Engineer: What surface of the target does this minibinder cover?

Analyst: A patch of helices and loops, part hydrophobic and part polar, on a phage tail assembly chaperone from Eubacteriales. All structures and binding outcomes here are computed, not measured.

Engineer: The target sequence is: MEKGKKLTLEALLAKKEQREAAKYEISQVNIPSLGGYLQLEKIPLTRVAAMMDQIDGESMTENLDFNVRLIYACCPMMKNKELQAAYQVSEPTDIVCAVLDDNMGDINLIVSAILSMYGLSDSDNLKTSIKN

The starting binder is: MTEEEKELLKKIFREKLNILKALIEAYKIIKEEGGSKEILEAIRQGMKKLNKELHFMGQFGHATDEDYQEYVKAMLKKEKL

Computed backbone of the complex, before any changes:
């Protein structure tokens, strides 16, 4: 049969288990400047859309704030309290720019990797940073 | 996405960037001449819309590195106004 079969409850439940078993390798981004990769996690798409809707376009500061907040929400390592303490951040979300040493390129790379998990990005750099 | 589609989107990014640059210059001139607040507000709304679009187009992979740097420079100039 050339067409896919009708999806069943069992097939959809099996898909959930498959995704959980593979999530480590599916949702990560390699950051050459740090010599390794960071694990990413999806948040609900509706939350991503709400964050995008909050951008009014007034300034570059607003754009950076969006990027920082999205990375903090989707990158579990950024929530690590030992990491935050080591970098002496005042607010938890300050960790993002601190760990990345204010590198706009690395910040943009991670945002693009996050957005690609939702099918919203197709950067060439992104394709080499995301593992199947 | 095909290479042709990628090139089209990069061209669209550049065209939007050129419009943003033109709006920034228009805003500067009209403001210096004491122009209408209604005209200045309309230009500001156009700049806001373009900034939002260019920001996300950049994140979606639709800009060359060179054009993205020009976009950043344009926004830094705008913020001095």
């Amino acid at each position: 049969m050339e067409k896919g079969k009708k999806l069943t409850l069992e097939a959809l439940l099996a898909k959930k288990e498959q995704r959980e078993a593979a999530k480590y390798e599916i949702s990560q981004v390699n950051i050459p400047s740090l010599g390794g990769y960071l694990q990413l996690e999806k948040i609900p798409l509706t939350r991503v859309a709400a964050m995008m809707d909050q951008i009014d376009g007034e300034s570059m500061t607003e754009n950076l704030d969006f990027n920082v907040r999205l990375i903090y929400a989707c990158c579990p390592m950024m929530k690590n309290k030992e990491l935050q303490a080591a970098y002496q951040v005042s607010e938890p979300t300050d960790i993002v720019c601190a760990v990345l040493d204010d590198n706009m390129g690395d910040i943009n790379l991670i945002v693009s990797a996050i957005l690609s998990m939702y099918g919203l990005s197709d950067s060439d750099n992104l394709k080499t940073s995301i593992k199947n | 996405m095909t290479e042709e589609e990628k090139e089209l989107l990069k061209k669209i990014f550049r065209e939007k960037l050129n419009i943003l640059k033109a709006l920034i210059e228009a805003y500067k001139i009209i403001k210096e001449e004491g122009g209408s607040k209604e005209i200045l507000e309309a230009i500001r709304q156009g700049m806001k819309k373009l900034n939002k679009e260019l920001h996300f187009m950049g994140q979606f992979g639709h800009a060359t590195d060179e054009d993205y740097q020009e976009y950043v420079k344009a926004m830094l100039k705008k913020e001095k106004l």

Does H55F help or hurt?

Analyst: It is predicted to help, and becomes the running best. His55, on the binder's second helix, packs against target Asn63. Phenylalanine also reaches Phe66 and Asn67, so the larger, nonpolar ring probably covers this helical surface better.

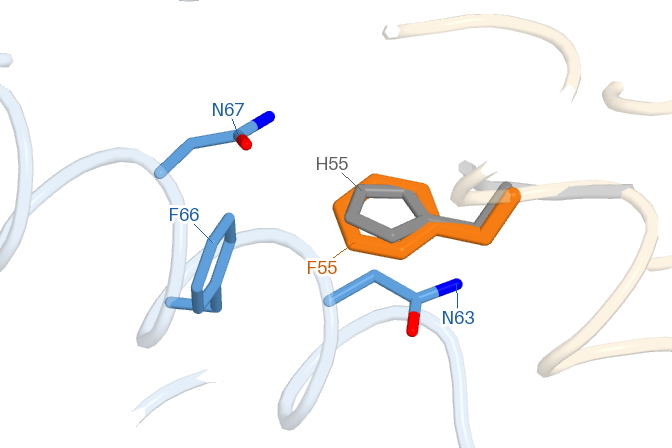
H55F beside target Asn63, Phe66 and Asn67, with the old side chain gray, the new orange and target residues blue. In every panel, a dashed line is a polar contact in that particular model; the text goes by what most predictions agree on, which may be fewer bonds.

Engineer: Should E7M with F55L enhance or reduce affinity?

Analyst: The pair is expected to reduce it. Leucine keeps target Asn63 but loses Phe66 and Asn67. Binder position 7, in the first helix, makes no stable contact either way, so I suspect the leucine, though this variant cannot separate them.

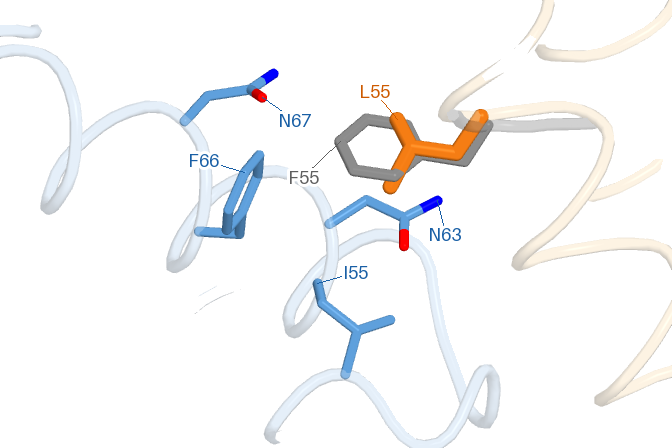
F55L with target Ile55, Asn63, Phe66 and Asn67.

Engineer: Verdict on F60N?

Analyst: Predicted to be detrimental. Phe60, on the binder's second helix, rests against target Met52, Leu115 and Leu120. Asparagine only grazes Leu115 and Asp122, and seems too short and polar for that hydrophobic patch.

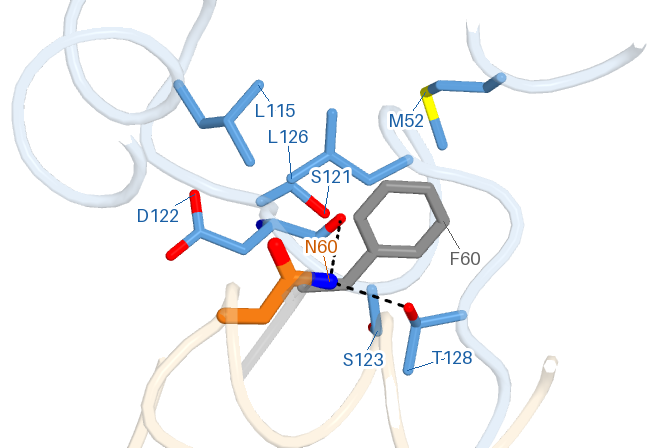
F60N with target Met52, Leu115 and Asp122.

Engineer: Is F60M better, worse or a tie?

Analyst: A predicted tie, so the binder keeps Phe60. Methionine packs only against target Leu120, but its greasy side chain may be an adequate stand-in.

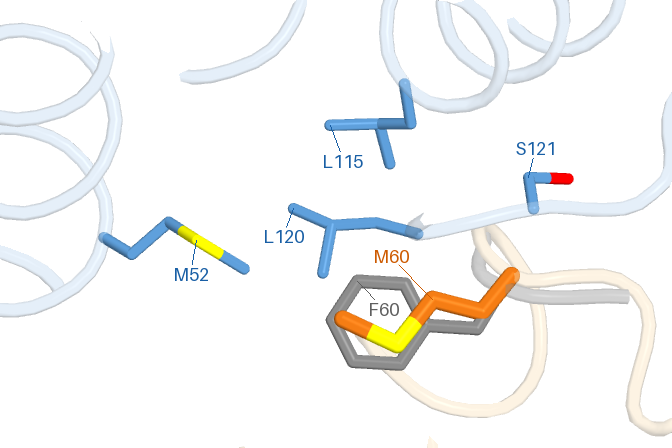
F60M with target Met52, Leu115 and Leu120.

Engineer: Does F56I help or hurt?

Analyst: It hurts predicted binding. The binder's second-helix Phe56 touches target Met52, Ile55 and Phe66, while the shorter, branched isoleucine reaches only Ile55. Binder Val72 also loses target Met60. Binder Lys52 gains a hydrogen bond to the target's Asp53 backbone, and binder Phe55 picks up target Ile55, apparently without compensating.

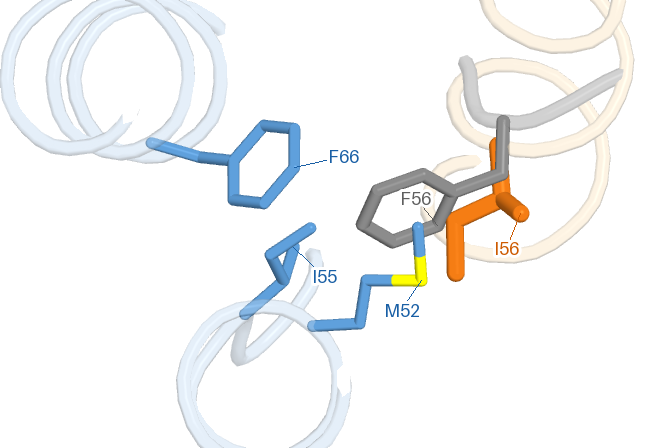
F56I with target Met52, Ile55 and Phe66.

Engineer: Would F60M with D65E raise or lower affinity?

Analyst: Neither is expected. Methionine keeps target Leu120, loses Met52 and Leu115, and forms a backbone-to-backbone hydrogen bond with Asp122. Binder position 65, in the third helix, has no lasting target contact with either acid.

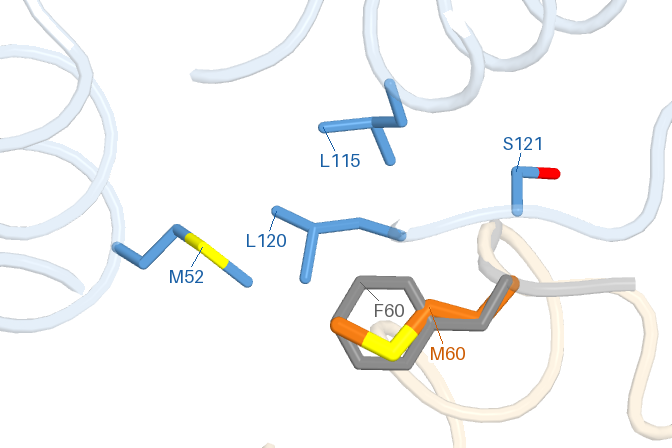
F60M near target Met52, Leu115, Leu120 and Ser121.

Engineer: Your verdict on D65S with E79L?

Analyst: Detrimental, as modelled. The binder's third-helix Glu79 packs against target Ser59 and Met60 and hydrogen-bonds to the Met60 backbone. Leucine's side chain cannot make that bond, and the packing goes too. That is the likelier cause, since position 65 still makes no stable contact, but neither substitution is isolated.

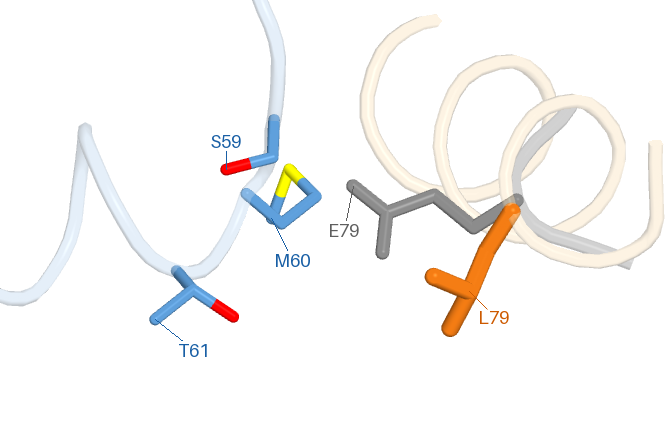
E79L with target Ser59, Met60 and Thr61.

Engineer: How would you tag F55L alone: better, worse or tie?

Analyst: Worse, by prediction. Target Phe66 and Asn67 again drop out of its reach. Binder Tyr68 gains target Asn108 and binder Met75 gains target Ser59, but the ring's coverage appears to matter more.

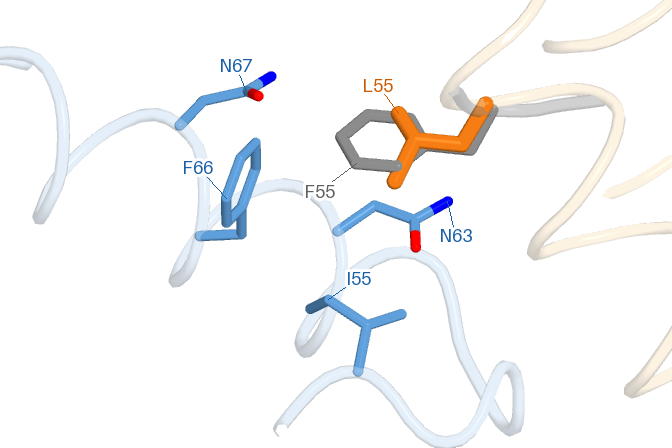
F55L near target Asn63, Phe66 and Asn67.

Engineer: Do Q59L and E79D together help or hurt?

Analyst: They are predicted to help, and both join H55F in the running best. On the binder's second helix, replacing Gln59 trades a hydrogen bond to target Asn108 for packing against Phe66, Val111 and Leu115. Its backbone still bonds to target Ser121 and adds Ser112. Binder Asp79 stops packing against target Met60 but keeps the backbone bond and the contact with Ser59, which binder Met75 now touches too. Burying leucine plausibly explains the gain, but the credit belongs to the pair.

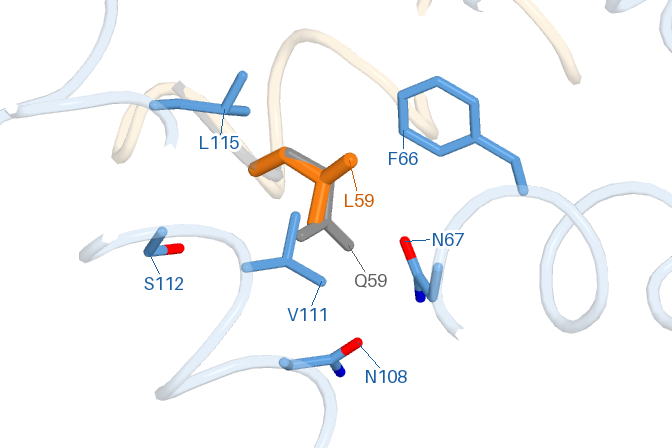
Q59L with target Phe66, Asn108, Val111 and Leu115.

Engineer: Is N51Q with F60M likely to enhance or reduce affinity?

Analyst: A reduction is expected. The binder's second-helix Asn51 hydrogen-bonds to target Asn63 and the Gly57 backbone. Glutamine still touches Gly57 but keeps only the Asn63 bond. Methionine again exchanges target Met52 and Leu115 for the Asp122 backbone bond, and binder Val72 loses target Met60. This variant alone cannot apportion blame.

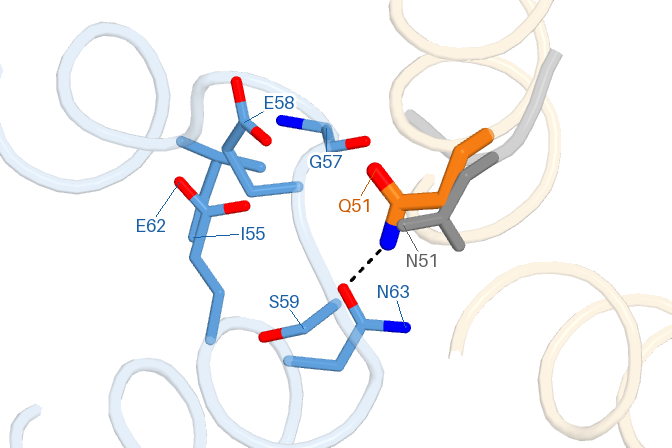
N51Q with target Gly57, Ser59 and Asn63.

Engineer: Verdict on V72I with L76M?

Analyst: Neutral in the predictions, so neither is kept. Both sit on the binder's third helix. Position 72 still packs against target Met60 and position 76 still only brushes it, so these hydrophobic swaps seem to add little.

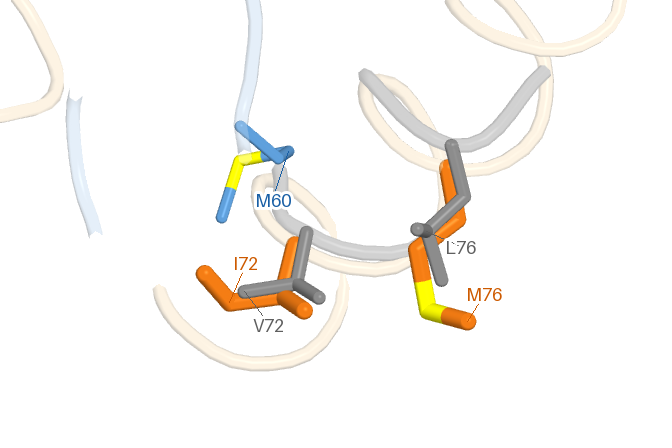
V72I and L76M with target Met60.

Engineer: Better, worse or tie for N51Q alone?

Analyst: Computed to be worse. Glutamine packs against target Gly57 and Ser59 and bonds to the Ser59 backbone, but loses the bonds to Gly57 and Asn63. Its extra carbon probably pushes the amide out of register with this loop.

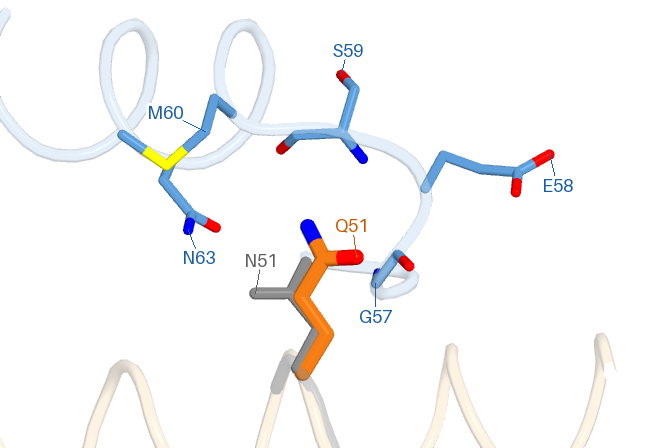
N51Q near target Gly57, Glu58, Ser59 and Asn63.

Engineer: Does F60M alone help or hurt the current running best?

Analyst: Neither, in the predictions. Methionine holds target Leu120 and bonds through its backbone to Asp122, while giving up Met52 and Leu115. Binder Leu59 also loses target Phe66. The contacts don't fully explain why this costs so little.

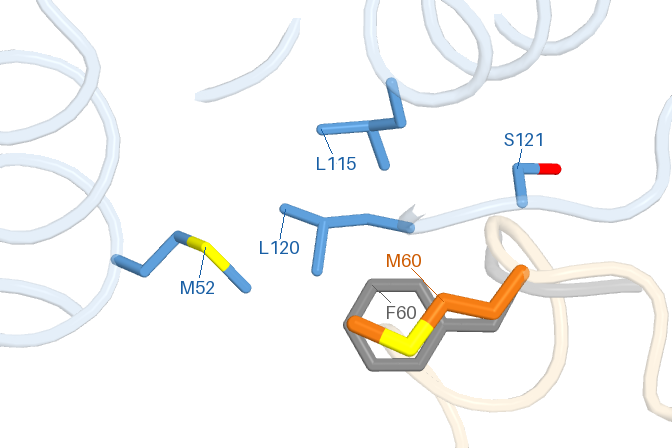
F60M beside target Met52, Leu115 and Leu120.

Engineer: Should I30T with N51Q strengthen or weaken binding?

Analyst: They are expected to weaken it. Binder position 30, in the first helix, has no consistent target contact before or after. Glutamine again swaps the bonds to target Gly57 and Asn63 for the Ser59 backbone, which may be explanation enough.

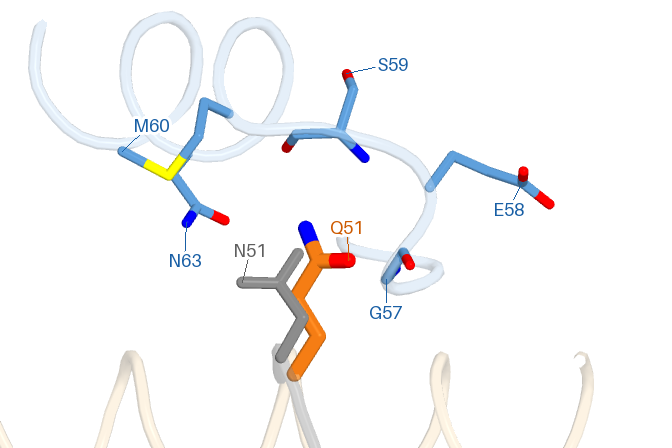
N51Q beside target Gly57, Ser59, Met60 and Asn63.

Engineer: And the verdict on K21I with N51Q?

Analyst: Predicted to be detrimental. Neither residue at the binder's first-helix position 21 reliably engages the target. Glutamine merely rests against target Gly57, and the missing hydrogen bonds are the probable cost.

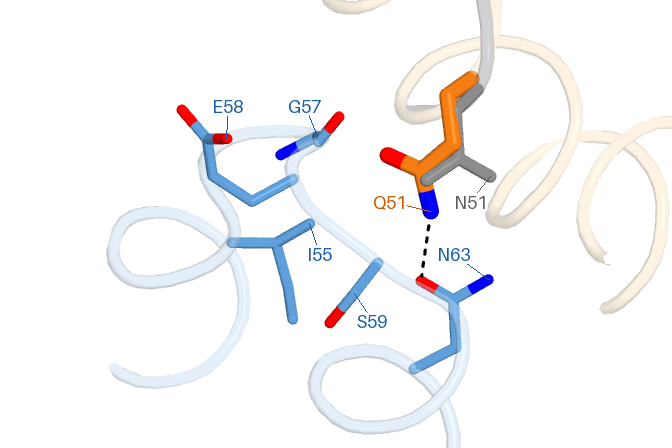
N51Q with target Ile55, Gly57 and Asn63.

Engineer: Which tag fits I29K with F60M: better, worse or tie?

Analyst: A modelled tie, so the running best stands. Binder position 29, in the first helix, forms no stable target contact either way. Methionine keeps only target Leu120, this time without the Asp122 bond, suggesting that bond is not why it is tolerated.

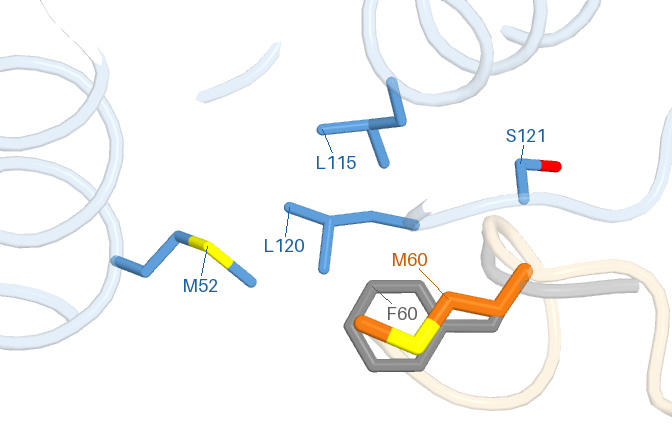
F60M with target Met52, Leu115, Leu120 and Ser121.

Engineer: Which design is best overall?

Analyst: The one carrying H55F, Q59L and E79D. It is predicted to bind better than the start, with a confidently modelled interface.

Its sequence is: MTEEEKELLKKIFREKLNILKALIEAYKIIKEEGGSKEILEAIRQGMKKLNKELFFMGLFGHATDEDYQEYVKAMLKKDKL

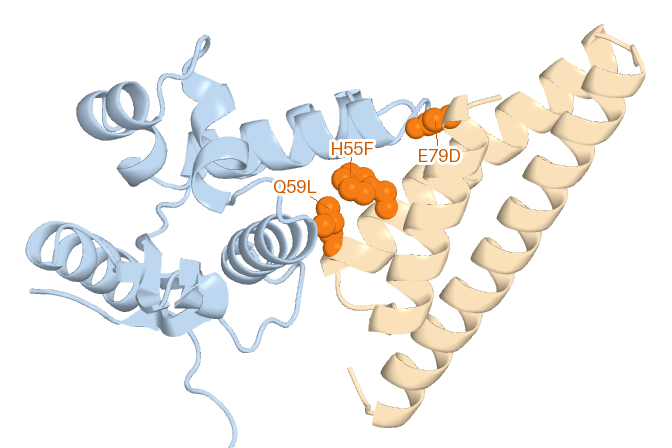
The final complex, with the target pale blue, the binder pale orange and side chains that differ from the start as orange spheres.

Engineer: What does this target want from a binder?

Analyst: The predictions favor a hydrophobic cluster on the binder's second helix, facing target Met52, Phe66, Val111, Leu115 and their neighbors. That means phenylalanine at binder positions 55 and 56, phenylalanine or methionine at 60, and leucine at 59, though the last is supported only alongside Asp79.

Around that cluster, they favor polar groups that fit the target's Ile55 to Ser59 loop. Binder Asn51, Lys52 and Lys78 hydrogen-bond to its backbone, while binder Arg44 and Lys48 form salt bridges with its acids. On the third helix, Val72 and Met75 cover target Met60, and an acid at 79 bonds to that residue's backbone.

They argue against smaller aliphatic residues at binder positions 55 and 56, a short polar one at 60, lengthening Asn51 to glutamine and, less certainly, leucine at 79.